The target is a helix-turn-helix transcriptional regulator from Bacillus.

Target sequence: MLNIEDRYLLHMQLTKQRKMKIKEIAESVYRTPSLISRYFNGKCNVSAEVENALVNLNKDTPGI

Starting antibody Fv, with heavy (H:) and light (L:) chains each numbered sequentially: VH: QVQLLESGGGLVQPGGSLRLSCAASGFTFSFFYMSWVRQAPGKGLEWVSGINSKPPSTYYADSVKGRFTISRDNSKNTLYLQMNSLRAEDTAVYYCARLGYGLDDYILLDYWGQGTLVTVSS VL: QSVLTQPPSASGTPGQRVTISCSGSSSNIGSNDVSWYQQLPGTAPKLLIYKNNNRPSGVPDRFSGSKSGTSASLAISGLQSEDEADYYCSADGSKPYSDVFGGGTKLTVL

This is the structural model for those sequences.
């Protein structure tokens, strides 16, 4: 599980750098916006597979 | 209680330099992306610059790029704006602001300082 | 220069409902949520509305917002003398981490 600081950084990078809305982030990992929002706020955890999928959204190569 | 206190404003001649500071307290400063936003007298707000915490990456409005440098010292809980090659149009109140999400799950500029006045005049 | 367009002034009498418009483009308001800031005379801006119509704790429910297409609106019902302030709309800009703001609307309570 990412700590609360790393969750904040991931959330900020996906929304402010990648311009993804929470709804789009949640859809990309097949979860509800409420669950993903609570995860970023440190109010719940998700499975390691969901967390890795969230991290991988931020690793996509722009352009190709 | 979140507090942001700007300082270092003053009167400076065109072409001059000035360094603004923003002292942060009441939150884990090193955690947050921080921004500078300015307001010219009688005018609206303009985003100037921002800095990420980890890794420290910097972002600038086109109007200040190449002249202004944002930085931070996480050990001192302080945000900086180095302003070089100042112009009359840089005259403004400069606000320090935090990009937070203490408002539910939404990331926005949630806390602002009181501002510091920079006047660029001959 | 402001990226978002607001009327420079608005006015109303106590108890009235006033609306303030904010016009943008597909790259800002059309793609992103809108925030509103209140700036009382001589003070820093304070967050008033976020995510188009959400109020932070401590903001009265007579303040509301809406968004349609590339435009947004702030509504103030039951206008009070302390509502006399400048109001700014804001959205994410097209650049990473950038914000765009309206030019501001000076609200006068008559």
């Amino acid at each position: 599980m990412l700590n609360i600081e790393d969750r904040y950084l991931l959330h900020m990078q996906l929304t402010k750098q990648r311009k993804m809305k929470i709804k789009e982030i949640a859809e990309s990992v097949y979860r509800t916006p409420s669950l993903i929002s609570r995860y970023f706020n440190g109010k719940c955890n998700v499975s390691a597979e969901v967390e890795n999928a969230l991290v991988n959204l931020n690793k996509d190569t722009p352009g190709i | 209680q979140v507090q942001l206190l700007e300082s270092g404003g003053g009167l400076v001649q065109p072409g001059g330099s000035l360094r603004l500071s923003c002292a942060a307290s009441g939150f884990t400063f090193s955690f947050f992306y921080m921004s500078w936003v300015r307001q010219a007298p009688g005018k609206g707000l303009e985003w100037v610059s921002g800095i990420n915490s980890k890794p420290p990456s910097t972002y600038y409005a086109d109007s200040v790029k190449g002249r202004f440098t944002i930085s931070r010292d996480n050990s001192k809980n302080t945000l900086y704006l180095q302003m070089n090659s100042l112009r009359a149009e840089d005259t403004a109140v400069y606000y320090c602001a935090r990009l937070g999400y203490g408002l539910d799950d939404y990331i926005l500029l949630d806390y602002w300082g009181q501002g510091t006045l920079v006047t660029v005049s001959s | 220069q402001s990226v978002l367009t607001q009327p420079p002034s608005a006015s109303g009498t106590p108890g009235q409902r006033v609306t303030i418009s904010c016009s943008g483009s597909s790259s800002n308001i059309g793609s992103n949520d809108v925030s509103w800031y209140q700036q009382l005379p001589g003070t820093a801006p304070k967050l008033l509305i976020y995510k188009n119509n959400n109020r932070p704790s401590g903001v009265p429910d007579r303040f509301s917002g809406s968004k349609s297409g590339t435009s947004a609106s702030l509504a103030i019902s039951g206008l009070q003398s302390e509502d006399e302030a400048d109001y700014y709309c804001s959205a994410d800009g097209s650049k990473p981490y950038s914000d765009v703001f309206g030019g501001g609307t000076k609200l006068t309570v008559l």

All structures and effects on binding described here come from computation, and none has been measured.

## Mutant 1: L:Asp92

Changing L:aspartate 92 to glutamine in CDR-L3 is predicted to be harmful, so the starting design remains the parent. The aspartate packs against the target's Lys16 and forms a salt bridge with it (target residues carry no prefix). Glutamine is polar but uncharged, and the mutant has no reliable modelled pose, which suggests that the negative charge helps anchor this loop.

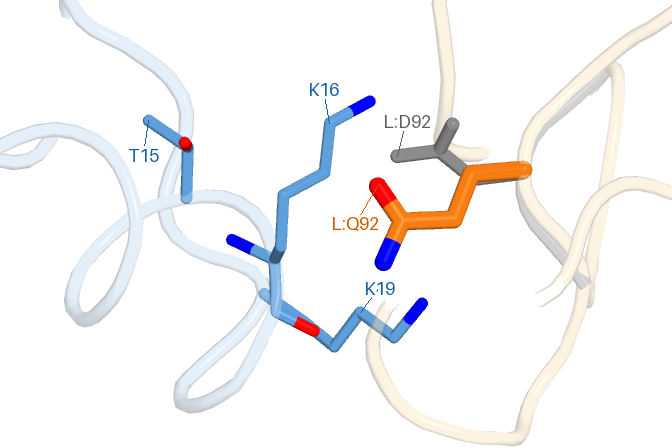
L:aspartate 92 to glutamine, overlaid on the parent's pose, with the old side chain gray, the new one orange, and target Thr15, Lys16 and Lys19 blue. Only one of the repeated predictions is pictured each time, with dashes for its possible hydrogen bonds; the text follows the consensus of the predictions, so the two can differ.

## Mutant 2: H:54, H:99, H:101 and L:95

Combining H:lysine 54 to isoleucine, H:leucine 99 to glutamate, H:tyrosine 101 to tryptophan and L:lysine 95 to glutamine gives a poorer predicted binder, which is set aside. In the parent, H:Lys54 of CDR-H2 pairs with Asp6, and the L:Lys95 backbone hydrogen-bonds to Lys19. In CDR-H3, H:Leu99 rests on Met12 and Lys16, and H:Tyr101 on Tyr8 and Phe40. The mutant cannot be placed with confidence. A lost salt bridge and a charge beside Met12 are plausible causes, but neither is isolated.

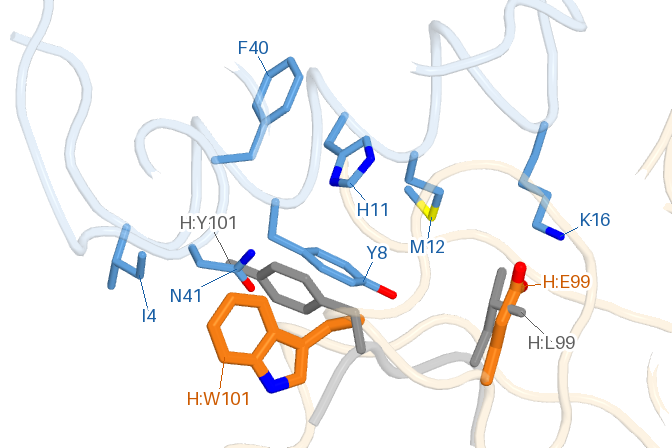
H:tyrosine 101 to tryptophan and H:leucine 99 to glutamate, overlaid on the parent's pose near Tyr8, Met12, Lys16 and Phe40.

## Mutant 3: H:52, H:53, H:105 and H:107

With H:asparagine 52 to glutamate, H:serine 53 to threonine, H:aspartate 105 to threonine and H:isoleucine 107 to proline, the design is more likely to bind, by the model, and becomes the parent.

The two CDR-H2 positions only graze the target. In CDR-H3, H:Asp105 contacted Ser37, whereas threonine packs on His11, Phe40 and Asn41 and hydrogen-bonds to the Ser37 backbone. H:Pro107 keeps isoleucine's packing on His11, Met12 and Lys16 but drops its backbone hydrogen bond to Lys16. Elsewhere, H:Tyr33 gains packing on Tyr8 and Leu9, while H:Tyr101 gains Met12 and loses its bond to the Phe40 backbone. Broader packing or a stiffer loop may explain the improvement, which belongs to the set as a whole.

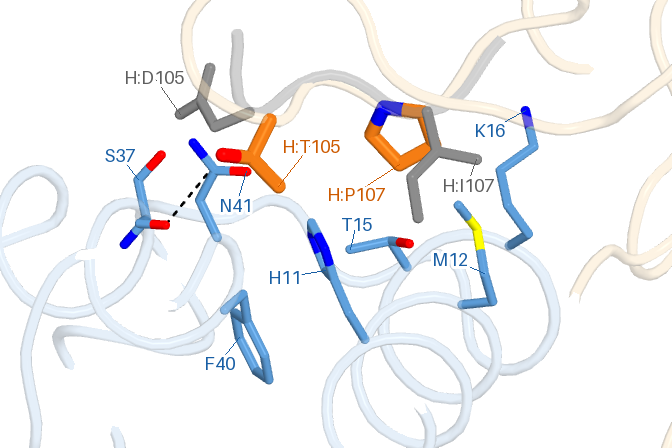
H:isoleucine 107 to proline and H:aspartate 105 to threonine, with His11, Met12, Lys16, Ser37, Phe40 and Asn41.

## Mutant 4: L:Gly93

The substitution of L:glycine 93 to aspartate in CDR-L3 is predicted to be damaging and is not kept. Glycine hydrogen-bonds to Lys19 through its backbone, while the mutant finds no dependable pose. An acid might seem to suit this lysine-rich region, but the loop may need a backbone shape that glycine adopts more easily.

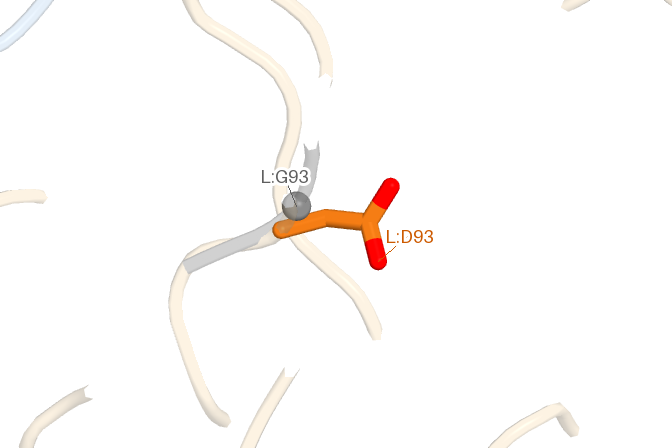
L:glycine 93 to aspartate, with no target residue near enough to draw.

## Mutant 5: L:Asn32

Taking L:asparagine 32 to tryptophan in CDR-L1 makes the design less likely to bind, by the model, and the parent stands. Asparagine only brushes Lys21, and with tryptophan the pose becomes uncertain. Little contact is there to lose, so the bulky ring may be disturbing its surroundings.

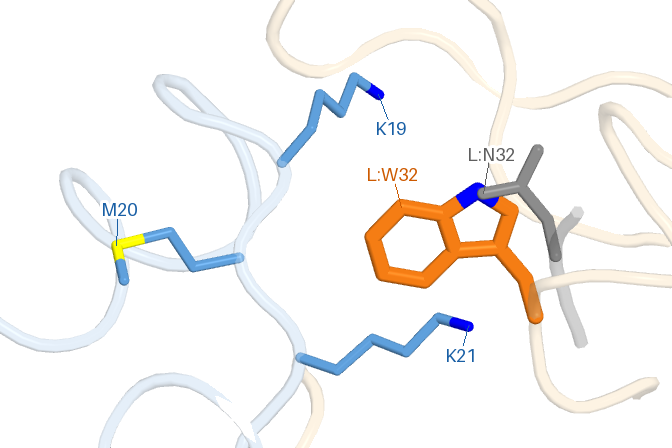
L:asparagine 32 to tryptophan beside Lys19, Met20 and Lys21.

## Mutant 6: L:Ser98

Changing L:serine 98 to leucine in CDR-L3 is predicted to be tolerated, with no clear gain, so serine stays. Its backbone hydrogen bond to Lys19 gives way to a glancing contact. That bond appears dispensable, perhaps because neighboring backbone groups also hold Lys19.

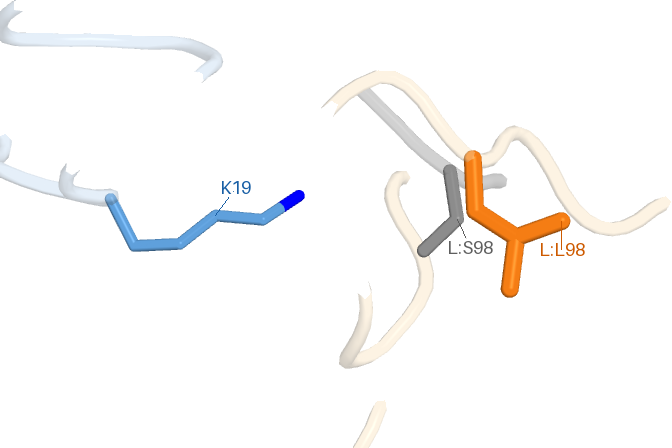
L:serine 98 to leucine beside Lys19.

## Mutant 7: L:Ser94

In the same loop, L:serine 94 to leucine yields a poorer predicted binder and is dropped. Both residues make only marginal contact with Lys19, so the contacts do not explain the result. Leucine may simply add a greasy side chain with nothing to pack against.

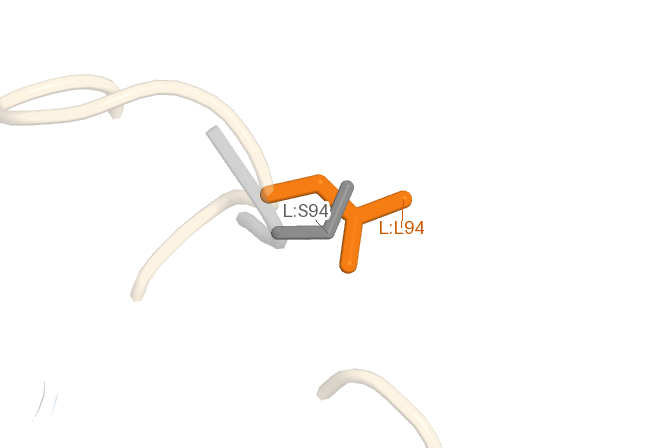
L:serine 94 to leucine, with no target residue within drawing range.

## Mutant 8: H:105, L:31, L:97 and L:98

Together, H:threonine 105 to aspartate, L:serine 31 to aspartate, L:tyrosine 97 to phenylalanine and L:serine 98 to valine are predicted to be harmful, and none is retained. The reversion at H:105 removes the threonine that packs on His11, Phe40 and Asn41. The other three positions bond through their backbones in the parent: L:Ser31 of CDR-L1 to Lys21, L:Tyr97 of CDR-L3 to Lys16, and L:Ser98 to Lys19. With no trustworthy pose for the mutant, the cause cannot be traced.

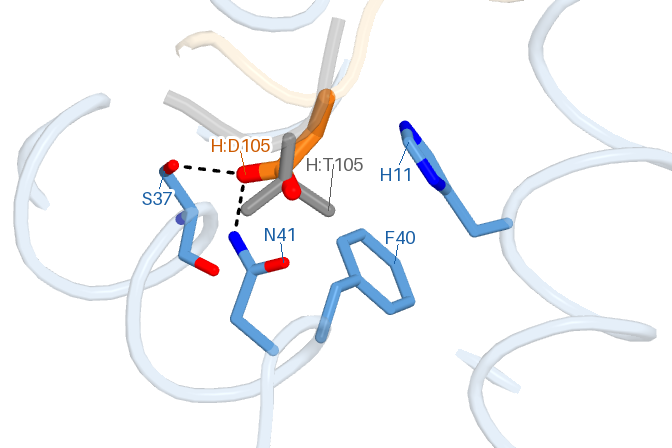
H:threonine 105 to aspartate among His11, Ser37, Phe40 and Asn41.

## Mutant 9: H:Thr105

On its own, H:threonine 105 to asparagine is predicted to be advantageous, and this mutant is the new parent. Asparagine keeps the hydrogen bond to the Ser37 backbone and the packing on Asn41, but gives up His11 and Phe40. H:Pro107 also loses packing on Lys16, and L:Asp99 loses a salt bridge to it. These losses do not explain an improvement, though a neutral amide that both donates and accepts hydrogen bonds may suit the polar Ser37 and Asn41.

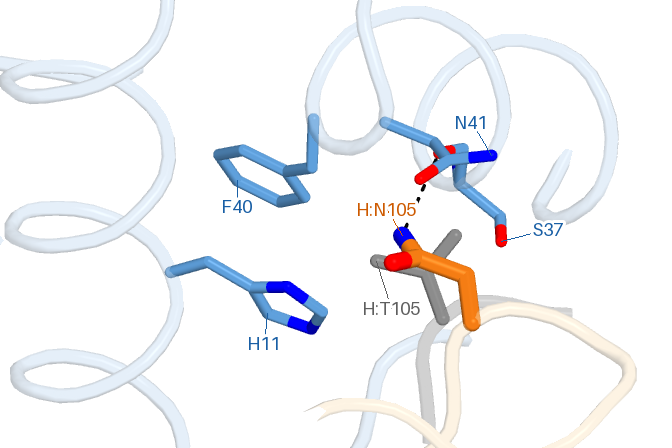
H:threonine 105 to asparagine among His11, Ser37, Phe40 and Asn41.

## Mutant 10: H:32, H:33, H:59 and H:99

The combination of H:phenylalanine 32 to tryptophan, H:tyrosine 33 to serine, H:tyrosine 59 to threonine and H:leucine 99 to arginine is a far poorer predicted binder and is discarded. In the parent, H:Phe32 of CDR-H1 packs on Tyr8, the H:Tyr33 and H:Leu99 backbones bond to that same residue, and H:Tyr59 of CDR-H2 bonds to Gln17. No convincing pose emerges for the mutant. Arginine would put a positive charge where leucine meets Met12 and Lys16, a likely mismatch, but any of the four could contribute.

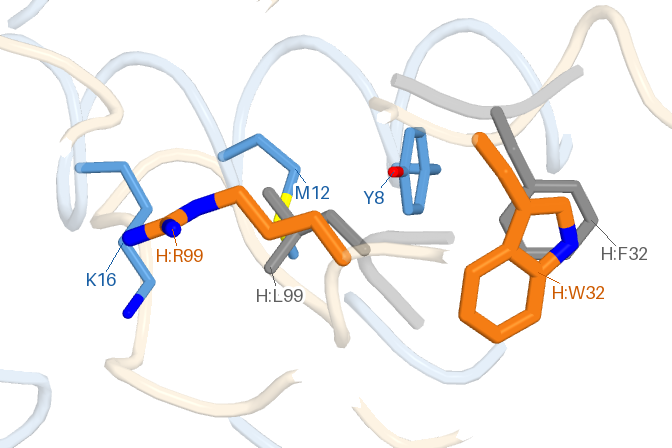
H:phenylalanine 32 to tryptophan and H:leucine 99 to arginine, overlaid on the parent's pose near Tyr8, Met12 and Lys16.

## Mutant 11: L:Gly93

Made in the current parent, L:glycine 93 to aspartate is predicted to be strongly damaging, and glycine stays. Again a loop that bonded to Lys19 through this backbone ends up without a reliable pose. Seeing this in two backgrounds supports the idea that CDR-L3 depends on the glycine.

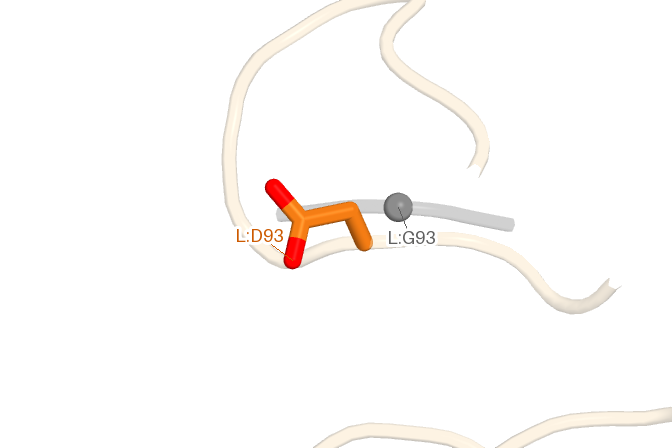
L:glycine 93 to aspartate in this parent, with no target residue close enough to show.

## Mutant 12: H:31, H:52, H:101 and L:94

A mutant carrying H:phenylalanine 31 to tyrosine, H:glutamate 52 to tyrosine, H:tyrosine 101 to histidine and L:serine 94 to arginine is less likely to bind, by the model, and is not adopted.

H:Tyr31 in CDR-H1 keeps Ile4 and Glu5 but loses Tyr8. H:His101 still packs on Tyr8 and bonds to His11, yet lacks tyrosine's packing on His11 and Met12. H:Tyr52 newly reaches Tyr8 and Leu9, while L:Arg94 stays peripheral. H:Asn105 shifts from Asn41 toward His11 and Ser37, and L:Ser31 releases Lys21. Reduced aromatic packing at H:31 and H:101 may outweigh the new contacts.

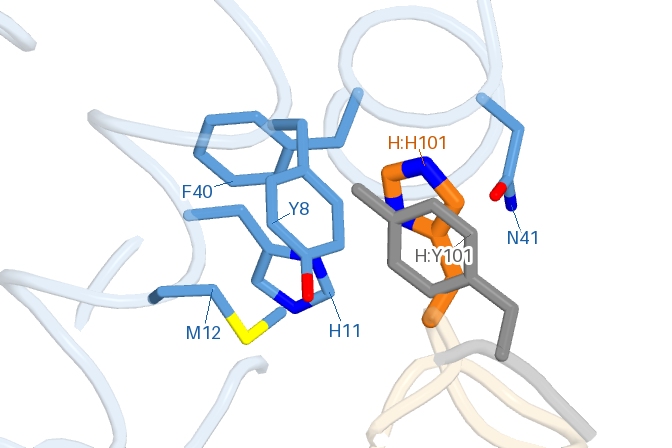
H:tyrosine 101 to histidine near Tyr8, His11, Met12 and Phe40.

## Mutant 13: H:Tyr33

Changing H:tyrosine 33 to valine in CDR-H1 gives a much better predicted binder, which takes over as parent. In the previous parent, tyrosine's only steady contact is its backbone hydrogen bond to Tyr8. Valine keeps that bond and packs on both Tyr8 and Met12. In CDR-H2, H:Glu52 now packs on and hydrogen-bonds to Gln13, and H:Tyr59 packs on Gln17. A compact hydrophobic side chain probably lets the target helix settle closer to both loops.

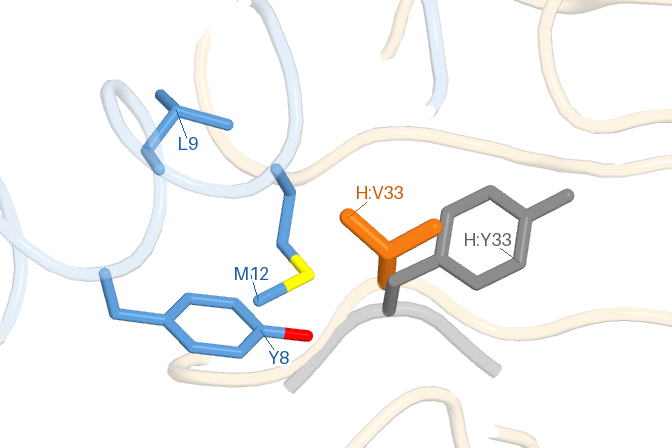
H:tyrosine 33 to valine facing Tyr8, Leu9 and Met12.

## Mutant 14: H:32, H:107, L:32 and L:99

Introducing H:phenylalanine 32 to isoleucine, H:proline 107 to methionine, L:asparagine 32 to tryptophan and L:aspartate 99 to glutamine is predicted to be very harmful, leaving the parent unchanged.

H:Met107 adds packing on Thr15 and a backbone bond to Lys16, and L:Trp32 packs on Lys19 and Lys21. However, H:Ile32 loses phenylalanine's contact with Tyr8, and L:Gln99 loses a faint one with Lys16. H:Val33 also lets go of Tyr8, and H:Glu52 no longer bonds to Gln13. The added contacts apparently cannot make up for a looser hold on Tyr8.

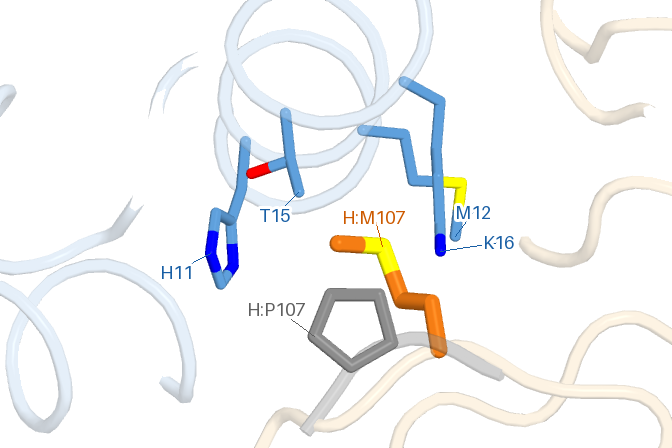
H:proline 107 to methionine against His11, Met12, Thr15 and Lys16.

## Mutant 15: H:31, H:54, H:105 and L:97

With H:phenylalanine 31 to arginine, H:lysine 54 to tyrosine, H:asparagine 105 to aspartate and L:tyrosine 97 to phenylalanine, the design is far less likely to bind, by the model, and the parent is kept.

H:Arg31 forms a salt bridge with Glu5 but abandons Ile4 and Tyr8. H:Asp105 trades its hydrogen bonds with Ser37 for one with Asn41 and a salt bridge to Lys43. H:Tyr54, like lysine, hardly engages, and L:Phe97 preserves tyrosine's contacts with Met12, Lys16 and Gln17. Meanwhile H:Val33, H:Glu52 and H:Tyr59 lose packing on Met12, Gln13 and Gln17, respectively. The new salt bridges seem a poor exchange for that packing.

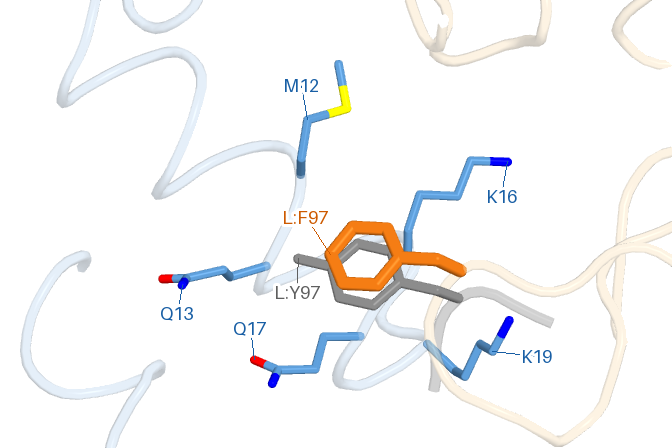
L:tyrosine 97 to phenylalanine near Met12, Lys16 and Gln17.

## Mutant 16: H:Pro107

The single substitution H:proline 107 to phenylalanine is predicted to be severely damaging, so proline remains. The ring keeps His11, Met12 and Lys16 and adds Thr15, but H:Phe31 loses Ile4, and H:Val33 loses both its bond to Tyr8 and its packing there. This echoes the mutant containing H:Met107, suggesting that a long or bulky residue here levers the target away from CDR-H1.

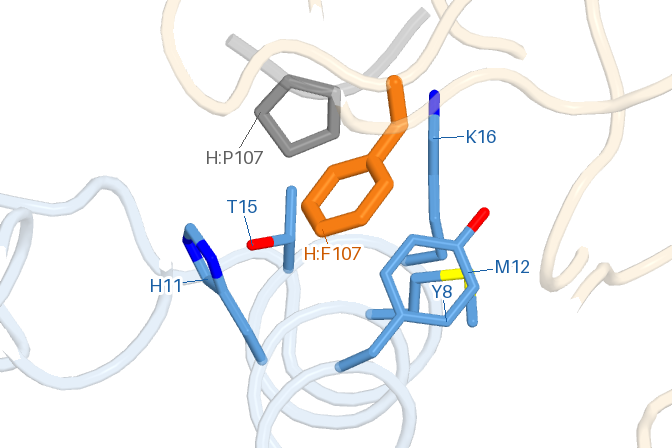
H:proline 107 to phenylalanine with Tyr8, His11, Met12, Thr15 and Lys16.

## Mutant 17: H:Lys54

Changing H:lysine 54 to arginine in CDR-H2 is predicted to be harmless but no real improvement, and lysine stays. In this parent lysine only skims Glu5, Asp6 and Leu9, whereas arginine forms salt bridges with both acids. Such pairs at the edge of an interface may gain little over their interactions with water.

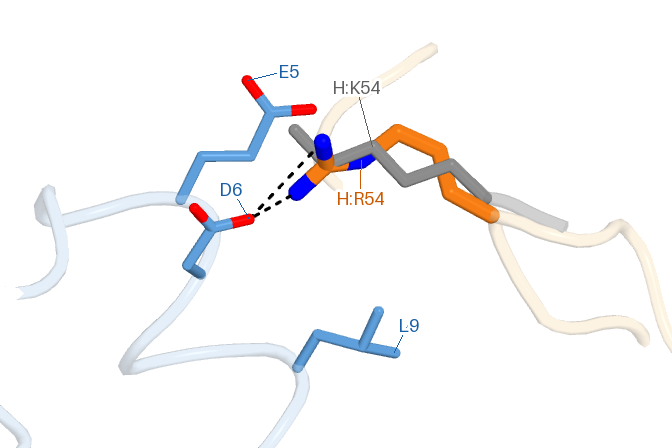
H:lysine 54 to arginine near Glu5, Asp6 and Leu9.

## The resulting design

The best design is mutant 13, a far better predicted binder than the start, with a confidently modelled interface. It carries H:Val33, H:Glu52, H:Thr53, H:Asn105 and H:Pro107, with the light chain unchanged.

Final sequence: VH: QVQLLESGGGLVQPGGSLRLSCAASGFTFSFFVMSWVRQAPGKGLEWVSGIETKPPSTYYADSVKGRFTISRDNSKNTLYLQMNSLRAEDTAVYYCARLGYGLDNYPLLDYWGQGTLVTVSS VL: QSVLTQPPSASGTPGQRVTISCSGSSSNIGSNDVSWYQQLPGTAPKLLIYKNNNRPSGVPDRFSGSKSGTSASLAISGLQSEDEADYYCSADGSKPYSDVFGGGTKLTVL

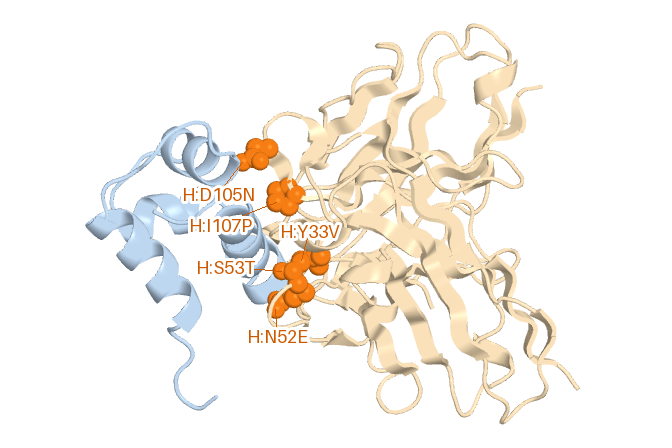
The final complex, with the target pale blue, the binder pale orange and the side chains that differ from the start as orange spheres.

The predictions favor a close hydrophobic fit around the helical residues Tyr8 and Met12. Aromatic H:Phe31, H:Phe32 and H:Tyr101 pack on Tyr8, while H:Val33 and H:Leu99 bond to it through their backbones and cover Met12. Compact side chains do best at H:33 and H:107, with valine at H:33 giving the clearest single gain.

Around that core, the model prefers polar partners: H:Glu52 and H:Tyr59 for Gln13 and Gln17, and neutral H:Asn105 for Ser37 and Asn41. Lys16 and Lys19 are met by the negative charge of L:Asp92 and a CDR-L3 backbone that keeps L:Gly93, with L:Pro96 and aromatic L:Tyr97 packing on Gln17.

The predictions argue against neutralizing L:92, putting aspartate at L:93, or adding bulk at H:107, L:32 or L:94. Charges at H:99 also look risky, though they appear only in combinations. Extra salt bridges and peripheral contacts bring no expected benefit when they come with a weaker hold on Tyr8 and Met12.